The target is a CENP-V/GFA domain-containing protein from leotiomyceta.

Target sequence: MSSYNGACHCGATEWTATLEKDTSSHILCHCNTCKILSGGAYTLNQIIPKDSLKITKGGDALKNYTYKGDSGKPVHCYYCPECTTHVYHHQTALGEDKIVLRTGLLADGRKNFEPAAEIYGKDRLSWEKEVAHTFEVLPPQ

Starting nanobody, numbered sequentially along the chain: QVQLQESGGGLVQAGGSLRLSCAASGSIKSLYFMGWYRQAPGKQREFVAISLLLQTFYAGSVKGRFTISRDNAKNTVYLQMNSLEPEDTAVYYCNVFKKKPAYWGQGTQVTVSA

The predicted pose of the binder on its target:
Amino acid sequence: MSSYNGACHCGATEWTATLEKDTSSHILCHCNTCKILSGGAYTLNQIIPKDSLKITKGGDALKNYTYKGDSGKPVHCYYCPECTTHVYHHQTALGEDKIVLRTGLLADGRKNFEPAAEIYGKDRLSWEKEVAHTFEVLPPQ
Amino acid sequence: QVQLQESGGGLVQAGGSLRLSCAASGSIKSLYFMGWYRQAPGKQREFVAISLLLQTFYAGSVKGRFTISRDNAKNTVYLQMNSLEPEDTAVYYCNVFKKKPAYWGQGTQVTVSA
């Protein structure tokens, strides 16, 4: 297990995430919601146990935006109220004990993690190249 | 390149158990993905159980009955199948990879009699 530090853009929110060293990597999500929320072509993520994430600064001030995922179940997006950086999402379809962590926000993770998989490949933009094994949607649950 | 050999299939009565094994020709410790899929006659191949970055996901029809696991020392992936039903009858395939997919194995037949 290895510990990785994250911070929002303005520094008001800080966290640590504990990941297995051999599988510290990015899952690329191409879904349209990720594109809309980020303004990017995809987001960098990992699904981890909720208890592997610790908000070390600013946790009481996090704001929530909720929408319905493809399953019809809520997705809770937790973000910094000052700079709007999304820290993690709780996709309730994954169960109460798992979260989606933004691995692109981890200090040593953004540059150093390699792509492990791509999800929602059906929504990948036509000019992008595949960089890891692609699932058309999420791995089924 | 990783080569895979499935084993452990067979004929079993409903309610019984089997454990499938998938022996890999190389180390599985650092692999990002391990998965079991199945294909019944005349049907499309479907996922059964997968592990992506150590998080496991199960098809709804097998959740609570099947468990995916691995033994890094033996370079083997397992599927423990409990409370088998006739609807579980299929050829079961494993697939593992880090980034590039490994070849699929030949599959192992599981037949569950009423």

All the structures and outcomes here were predicted by a model, and none was measured in an experiment.

## Mutant 1: positions 29, 57 and 100

The nanobody mutations were K to T at position 29 in CDR1, F to Y at position 57 in CDR2, and K to T at position 100 in CDR3. K29 had grazed target D22, F57 had rested on target I47 and P139, and K100 had no stable contact.

Predicted binding was greatly reduced, so the starting design remained the parent. The model found no reliable pose, leaving no contacts to explain the drop.

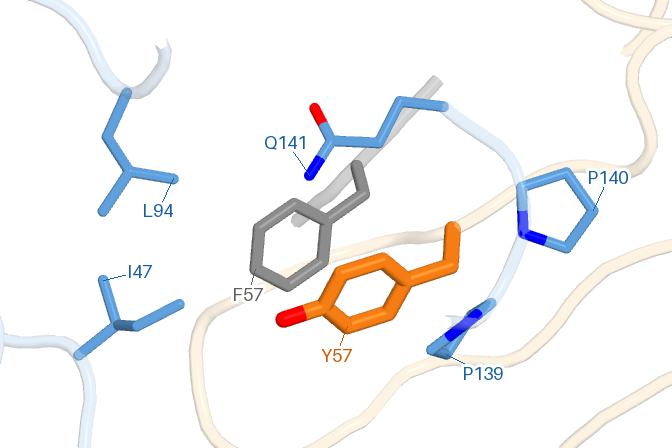
F to Y at position 57 near target I47, P139 and Q141, with the old side chain gray, the new one orange and target residues blue. Here and below, any dashes link polar atoms that lie close in one sampled model; the discussion ignores those that don't recur across predictions.

## Mutant 2: positions 33, 57 and 100

This mutant paired F to Y at position 57 and K to T at position 100 with F to I at position 33, where the CDR1 ring had lain against target F135.

It was expected to be a stronger binder, and became the parent. The pose shifted: I33 touched target H133 and F135, Y57 lay against target P139 and Q141, and T100 reached target H133. Framework N72 gained a hydrogen bond to target D22, while binder K99 lost its salt bridge to target E114. The smaller I33 may have let the nanobody settle differently, although no mutation was tested alone.

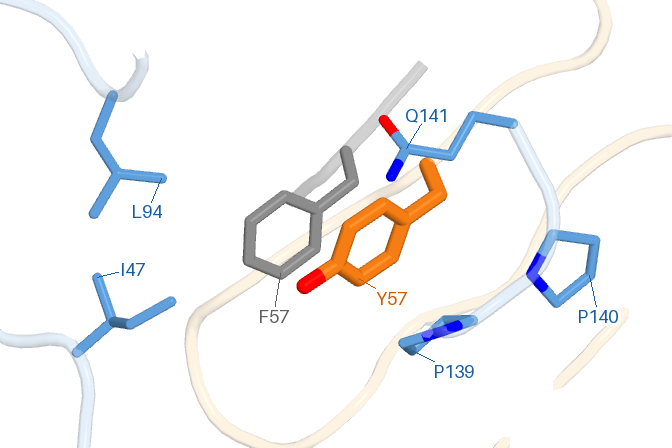
F to Y at position 57, with target I47, L94, P139, P140 and Q141.

## Mutant 3: positions 54, 55 and 57

CDR2 received L to G at position 54, Q to L at position 55 and Y to F at position 57. L54 had touched target T23, Q55 had hydrogen-bonded to target K98 and the backbone of target I47, and Y57 had met target P139 and Q141.

Predicted binding was essentially unchanged, and the parent stayed. G54 had no lasting contact, L55 kept only its packing on target I47, and F57 kept both partners. The lost contacts were apparently dispensable, or their loss was offset.

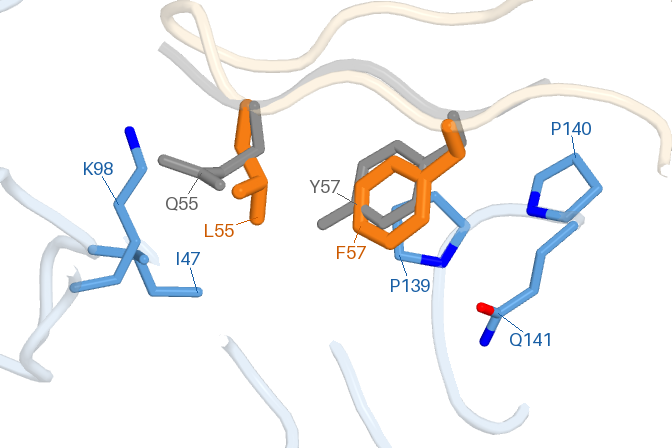
Y to F at position 57 and Q to L at position 55, with target I47, K98 and P139 to Q141.

## Mutant 4: positions 57 and 99

Y to F at position 57 came with K to R at position 99, whose lysine had leaned on target E130.

The model rated this mutant less likely to bind, and it was dropped. F57 still touched target P139 and Q141, while R99 moved to target V131 and hydrogen-bonded to its backbone. Since mutant 3 had tolerated F57, the bulkier arginine was the likelier cause.

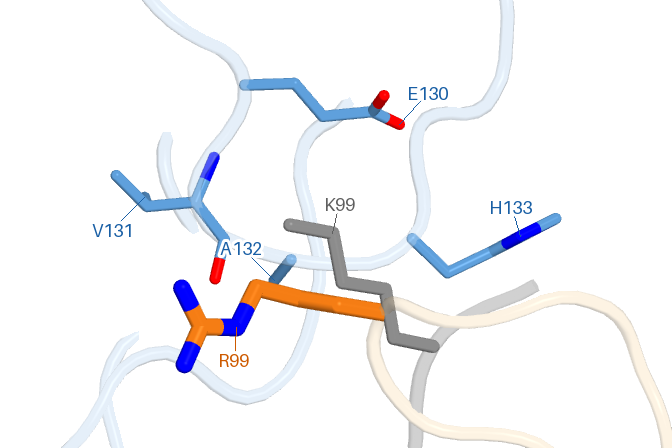
K to R at position 99, beside target E130 to H133.

## Mutant 5: positions 29 and 97

The mutations were K to T at position 29, which had contacted target D22, and F to L at position 97 in CDR3, which had contacted target H133.

Predicted binding improved, making this the new parent. Both residues kept their partners, and binder K98 lost a salt bridge to target E114, so the contacts did not explain the gain. T29 had also been in mutant 1, so its effect probably depended on the surrounding sequence.

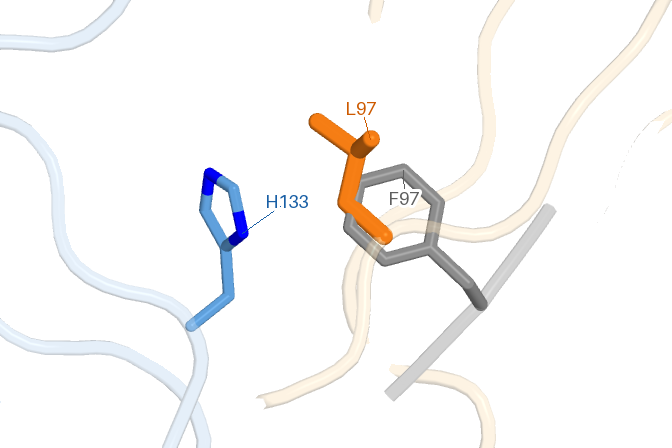
F to L at position 97, next to target H133.

## Mutant 6: positions 32 and 99

This mutant had Y to K at position 32 in CDR1 and K to T at position 99. Y32 had hydrogen-bonded to target E114 and touched target A116. K99 had run along target E130 to A132, bonding to the E130 backbone.

It was expected to be a weaker binder, and the parent was kept. K32 still touched target A116 but bonded to target S25 instead of E114. T99 kept the packing without the hydrogen bond, perhaps being too short. Either lost bond could have mattered.

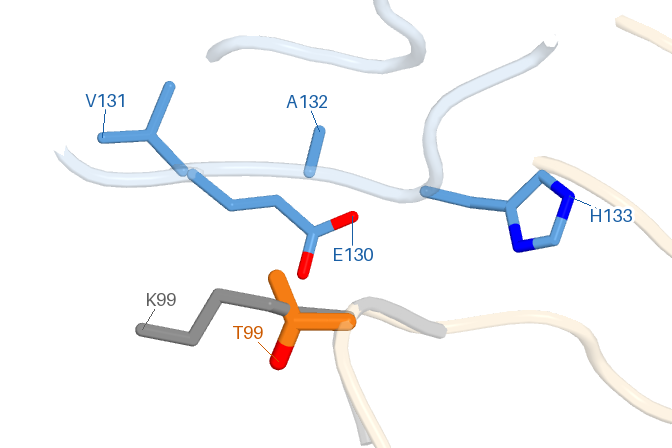
K to T at position 99, alongside target E130 to H133.

## Mutant 7: positions 29 and 33

CDR1 received T to F at position 29, against target D22, and I to V at position 33, against target H133 and F135.

Predicted binding was reduced, and neither mutation was kept. F29 found no stable partner, and V33 only brushed the target. Binder L53 left target T23, S25 and Q46 for D22, which also gained a salt bridge from framework R70. Valine may have been too small to fill its site, and a phenyl ring offers little to an aspartate.

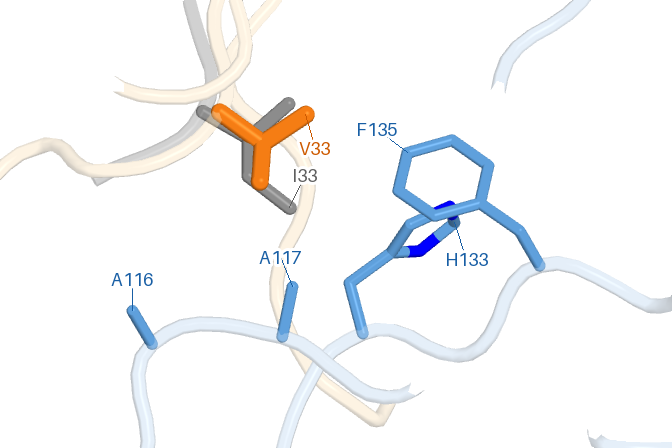
I to V at position 33, with target A116, A117, H133 and F135.

## Mutant 8: positions 33, 50 and 97

Here the mutations were I to T at position 33, I to F at position 50 in CDR2, and L to I at position 97. I33 had touched target H133 and F135, I50 target F135 and P140, and L97 target H133.

The mutant was far less likely to bind, by the model, and was discarded. T33 hydrogen-bonded to target H133 but left F135, while F50 and I97 kept their partners. Binder Y32 lost target E114 and A116, which binder L31 touched instead. A polar residue or an extra ring at this hydrophobic patch may have displaced CDR1.

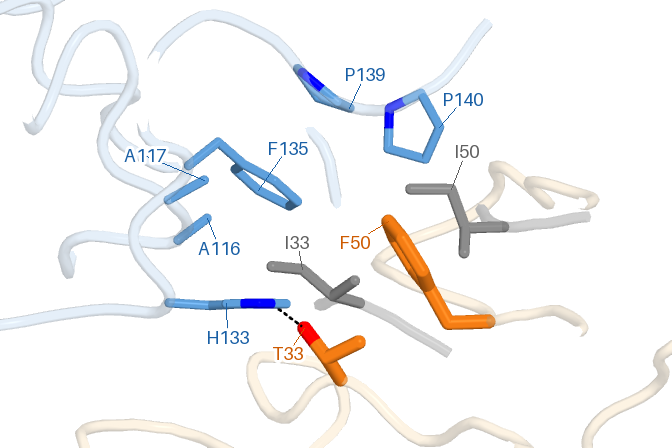
I to F at position 50 and I to T at position 33, with target H133, F135, P139 and P140.

## Mutant 9: positions 54 and 57

L to F at position 54 accompanied Y to F at position 57. L54 had reached target E20, T23 and I48, and Y57 target P139 and Q141.

Predicted binding fell, so the parent stayed. F54 retained only target T23 and F57 only target P139, and binder Q55 lost its hydrogen bond to target K98. Given that glycine had been tolerated at 54, the rigid ring may have been an awkward fit.

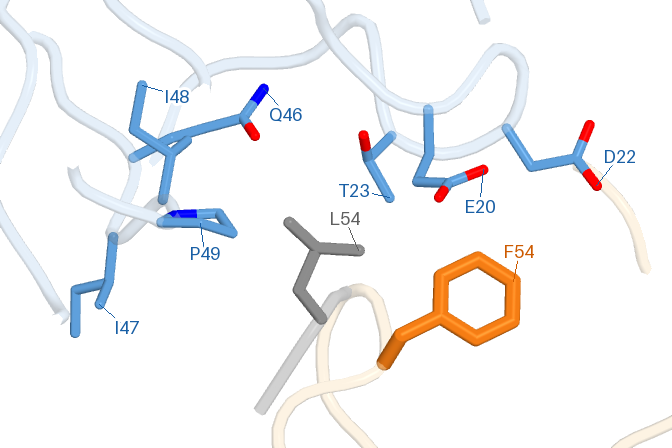
L to F at position 54, near target E20, T23 and I48.

## Mutant 10: positions 32 and 57

This mutant combined Y to S at position 32, whose tyrosine had engaged target E114 and A116, with Y to F at position 57, against target P139 and Q141.

A weaker binder was predicted, and the mutations were not retained. S32 made no lasting contact, F57 touched only target P139, and binder T29 and N72 both lost target D22. Serine has a hydroxyl, but probably lacked the reach and surface of tyrosine.

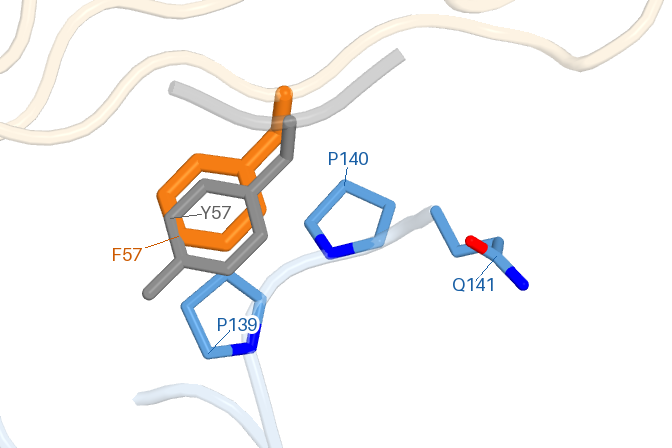
Y to F at position 57, beside target P139, P140 and Q141.

## Mutant 11: positions 54, 58 and 97

The mutations were L to I at position 54, Y to R at position 58 in CDR2, and L to Y at position 97. L54 had touched target E20, T23 and I48, Y58 had skimmed target Q141, and L97 had rested on target H133.

Predicted binding dropped sharply, and the parent was kept. With no dependable pose, the loss could not be traced to any one mutation.

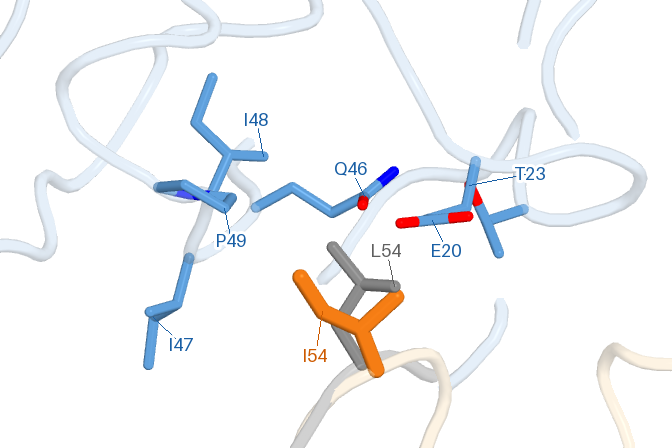
L to I at position 54, with target E20, T23 and Q46 to P49.

## Mutant 12: positions 29 and 55

T to K at position 29 restored the starting residue, alongside Q to I at position 55. T29 had touched target D22, while Q55 had lain on target I47 and hydrogen-bonded to target K98.

This mutant was less likely to bind, by the model, and was set aside. K29 did not hold target D22 despite their opposite charges, and I55 kept only target I47. Because mutant 3 had tolerated a nonpolar residue at 55, the flexible lysine was a plausible cause, though isoleucine's branching could also have contributed.

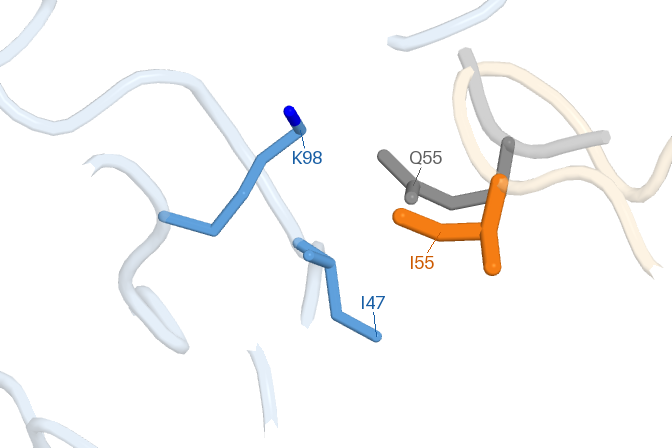
Q to I at position 55, near target I47 and K98.

## Mutant 13: positions 52 and 97

This mutant carried L to K at position 52 in CDR2 and L to M at position 97. L52 had nestled against target I27 and A117, and L97 against target H133.

It was expected to be a much weaker binder, leaving the parent in place. No credible pose emerged. Burying a charge against nonpolar side chains is costly, which made K52 the main suspect, though it was not isolated.

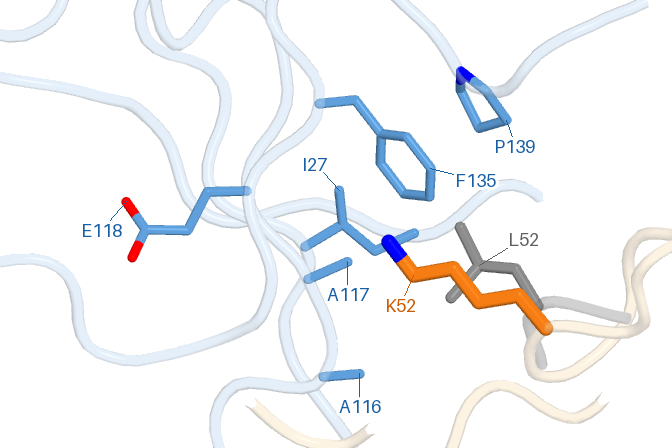
L to K at position 52, with the mutant laid onto the parent's pose near target I27, A117 and F135.

## Mutant 14: positions 33 and 55

I to M at position 33 was paired with Q to Y at position 55. I33 had contacted target H133 and F135, and Q55 target I47 and K98.

Predicted binding was greatly reduced, and neither was carried forward. The model could not place the nanobody with confidence. The longer methionine or the bulky tyrosine may have crowded the interface.

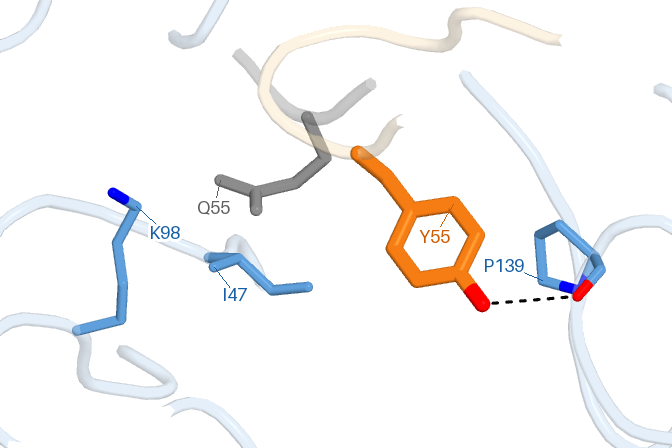
Q to Y at position 55, with target I47, K98 and P139.

## Mutant 15: positions 57, 58 and 98

The mutations were Y to L at position 57, Y to R at position 58 and K to H at position 98 in CDR3. Y57 had covered target P139 and Q141, Y58 had grazed target Q141, and the backbone of binder K98 had hydrogen-bonded to target H133.

The model found this mutant far less likely to bind, so the parent stayed. There was no reliable pose. Aromatic rings stack well on proline, so losing the ring at 57 may have hurt, but R58 was also suspect, having appeared in mutant 11.

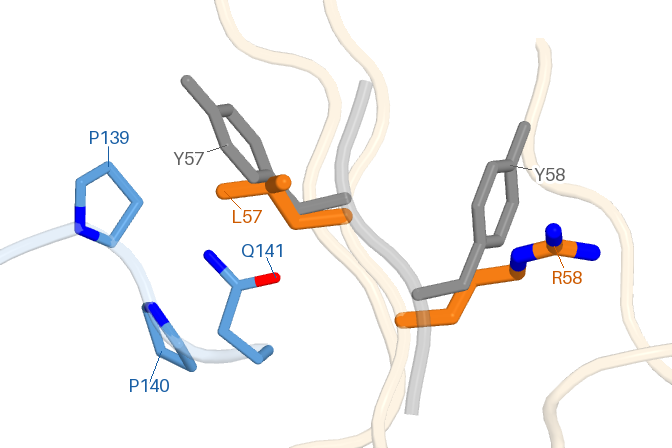
Y to L at position 57 and Y to R at position 58, beside target P139 to Q141.

## Mutant 16: positions 97 and 101

CDR3 received L to Y at position 97, against target H133, and P to A at position 101, which had no stable contact.

Predicted binding improved, and this became the parent. Y97 stayed on target H133, and A101 remained off the target. Binder K99 traded its contacts with target E130 for a backbone-to-backbone hydrogen bond with target H133, while T100 picked up target E130 and I33 gained target A117. Removing the proline may have let the loop lie better along the target. Y97 could also have helped, and evidently had not been enough alone to cause mutant 11's drop.

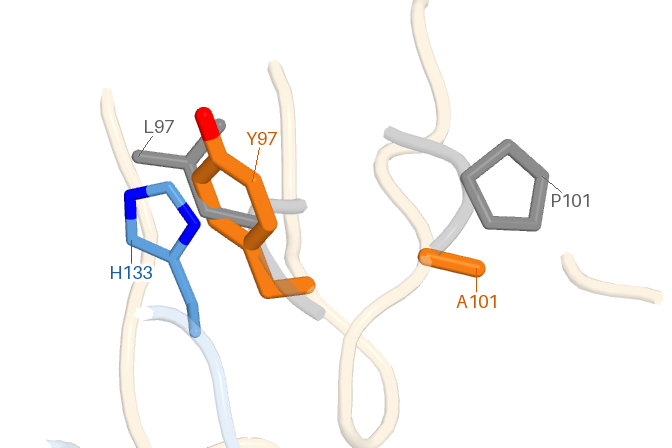
L to Y at position 97 and P to A at position 101, with target H133.

## Mutant 17: positions 33, 50 and 55

This mutant had I to Y at position 33, I to Y at position 50 and Q to Y at position 55. I33 had touched target A117, H133 and F135, I50 target F135 and P140, and Q55 target I47 and K98.

A much weaker binder was predicted, and the parent was retained. No trustworthy pose was found. The added rings probably overfilled the interface, particularly around target F135.

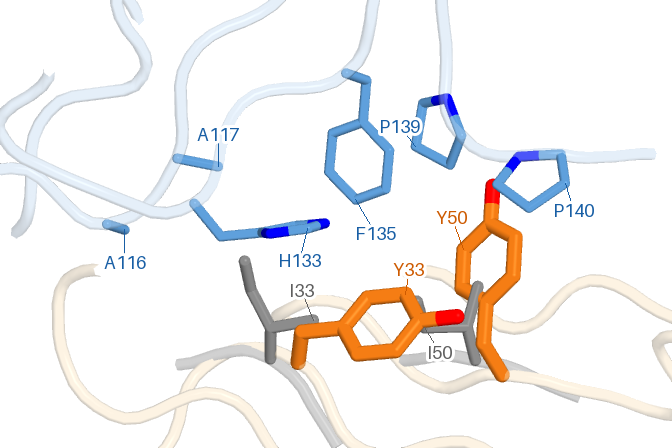
I to Y at positions 33 and 50, with target A117, H133, F135 and P140.

## The final design

Mutant 16 was the best overall, and was expected to be a much stronger binder than the starting nanobody. It carried I33, Y57 and T100 from mutant 2, T29 from mutant 5, and its own Y97 and A101.

Final sequence: QVQLQESGGGLVQAGGSLRLSCAASGSITSLYIMGWYRQAPGKQREFVAISLLLQTYYAGSVKGRFTISRDNAKNTVYLQMNSLEPEDTAVYYCNVYKKTAAYWGQGTQVTVSA

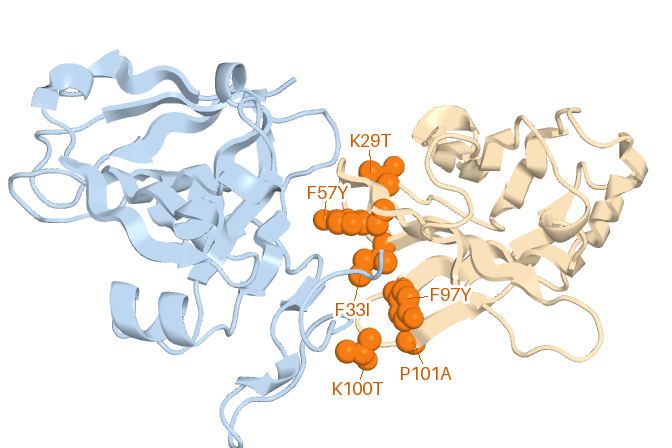
The whole final complex, with the target pale blue, the nanobody pale orange and the side chains that differ from the start as orange spheres.

## What this target wants

The predictions favored a hydrophobic core of medium-sized side chains: binder I33 and I50 around target F135, and L52 and L53 around target I27. Around that core, they favored Y32 bonding to target E114, a compact T29 beside target D22, and an aromatic ring at 57 on target P139. In CDR3, the preferred arrangement put Y97 on target H133, the K99 backbone bonded to that same histidine, and T100 along target E130 to A132, followed by A101.

The predictions argued against a charge at 52, rings at 50, 54 or 55, arginine at 58, and replacing Y32, I33 or K99. Smaller or nonpolar residues at 54 and 55 were tolerated in one mutant. Since every mutant combined mutations, these preferences are inferences, but overall the model appeared to reward a close fit more than extra bulk or salt bridges.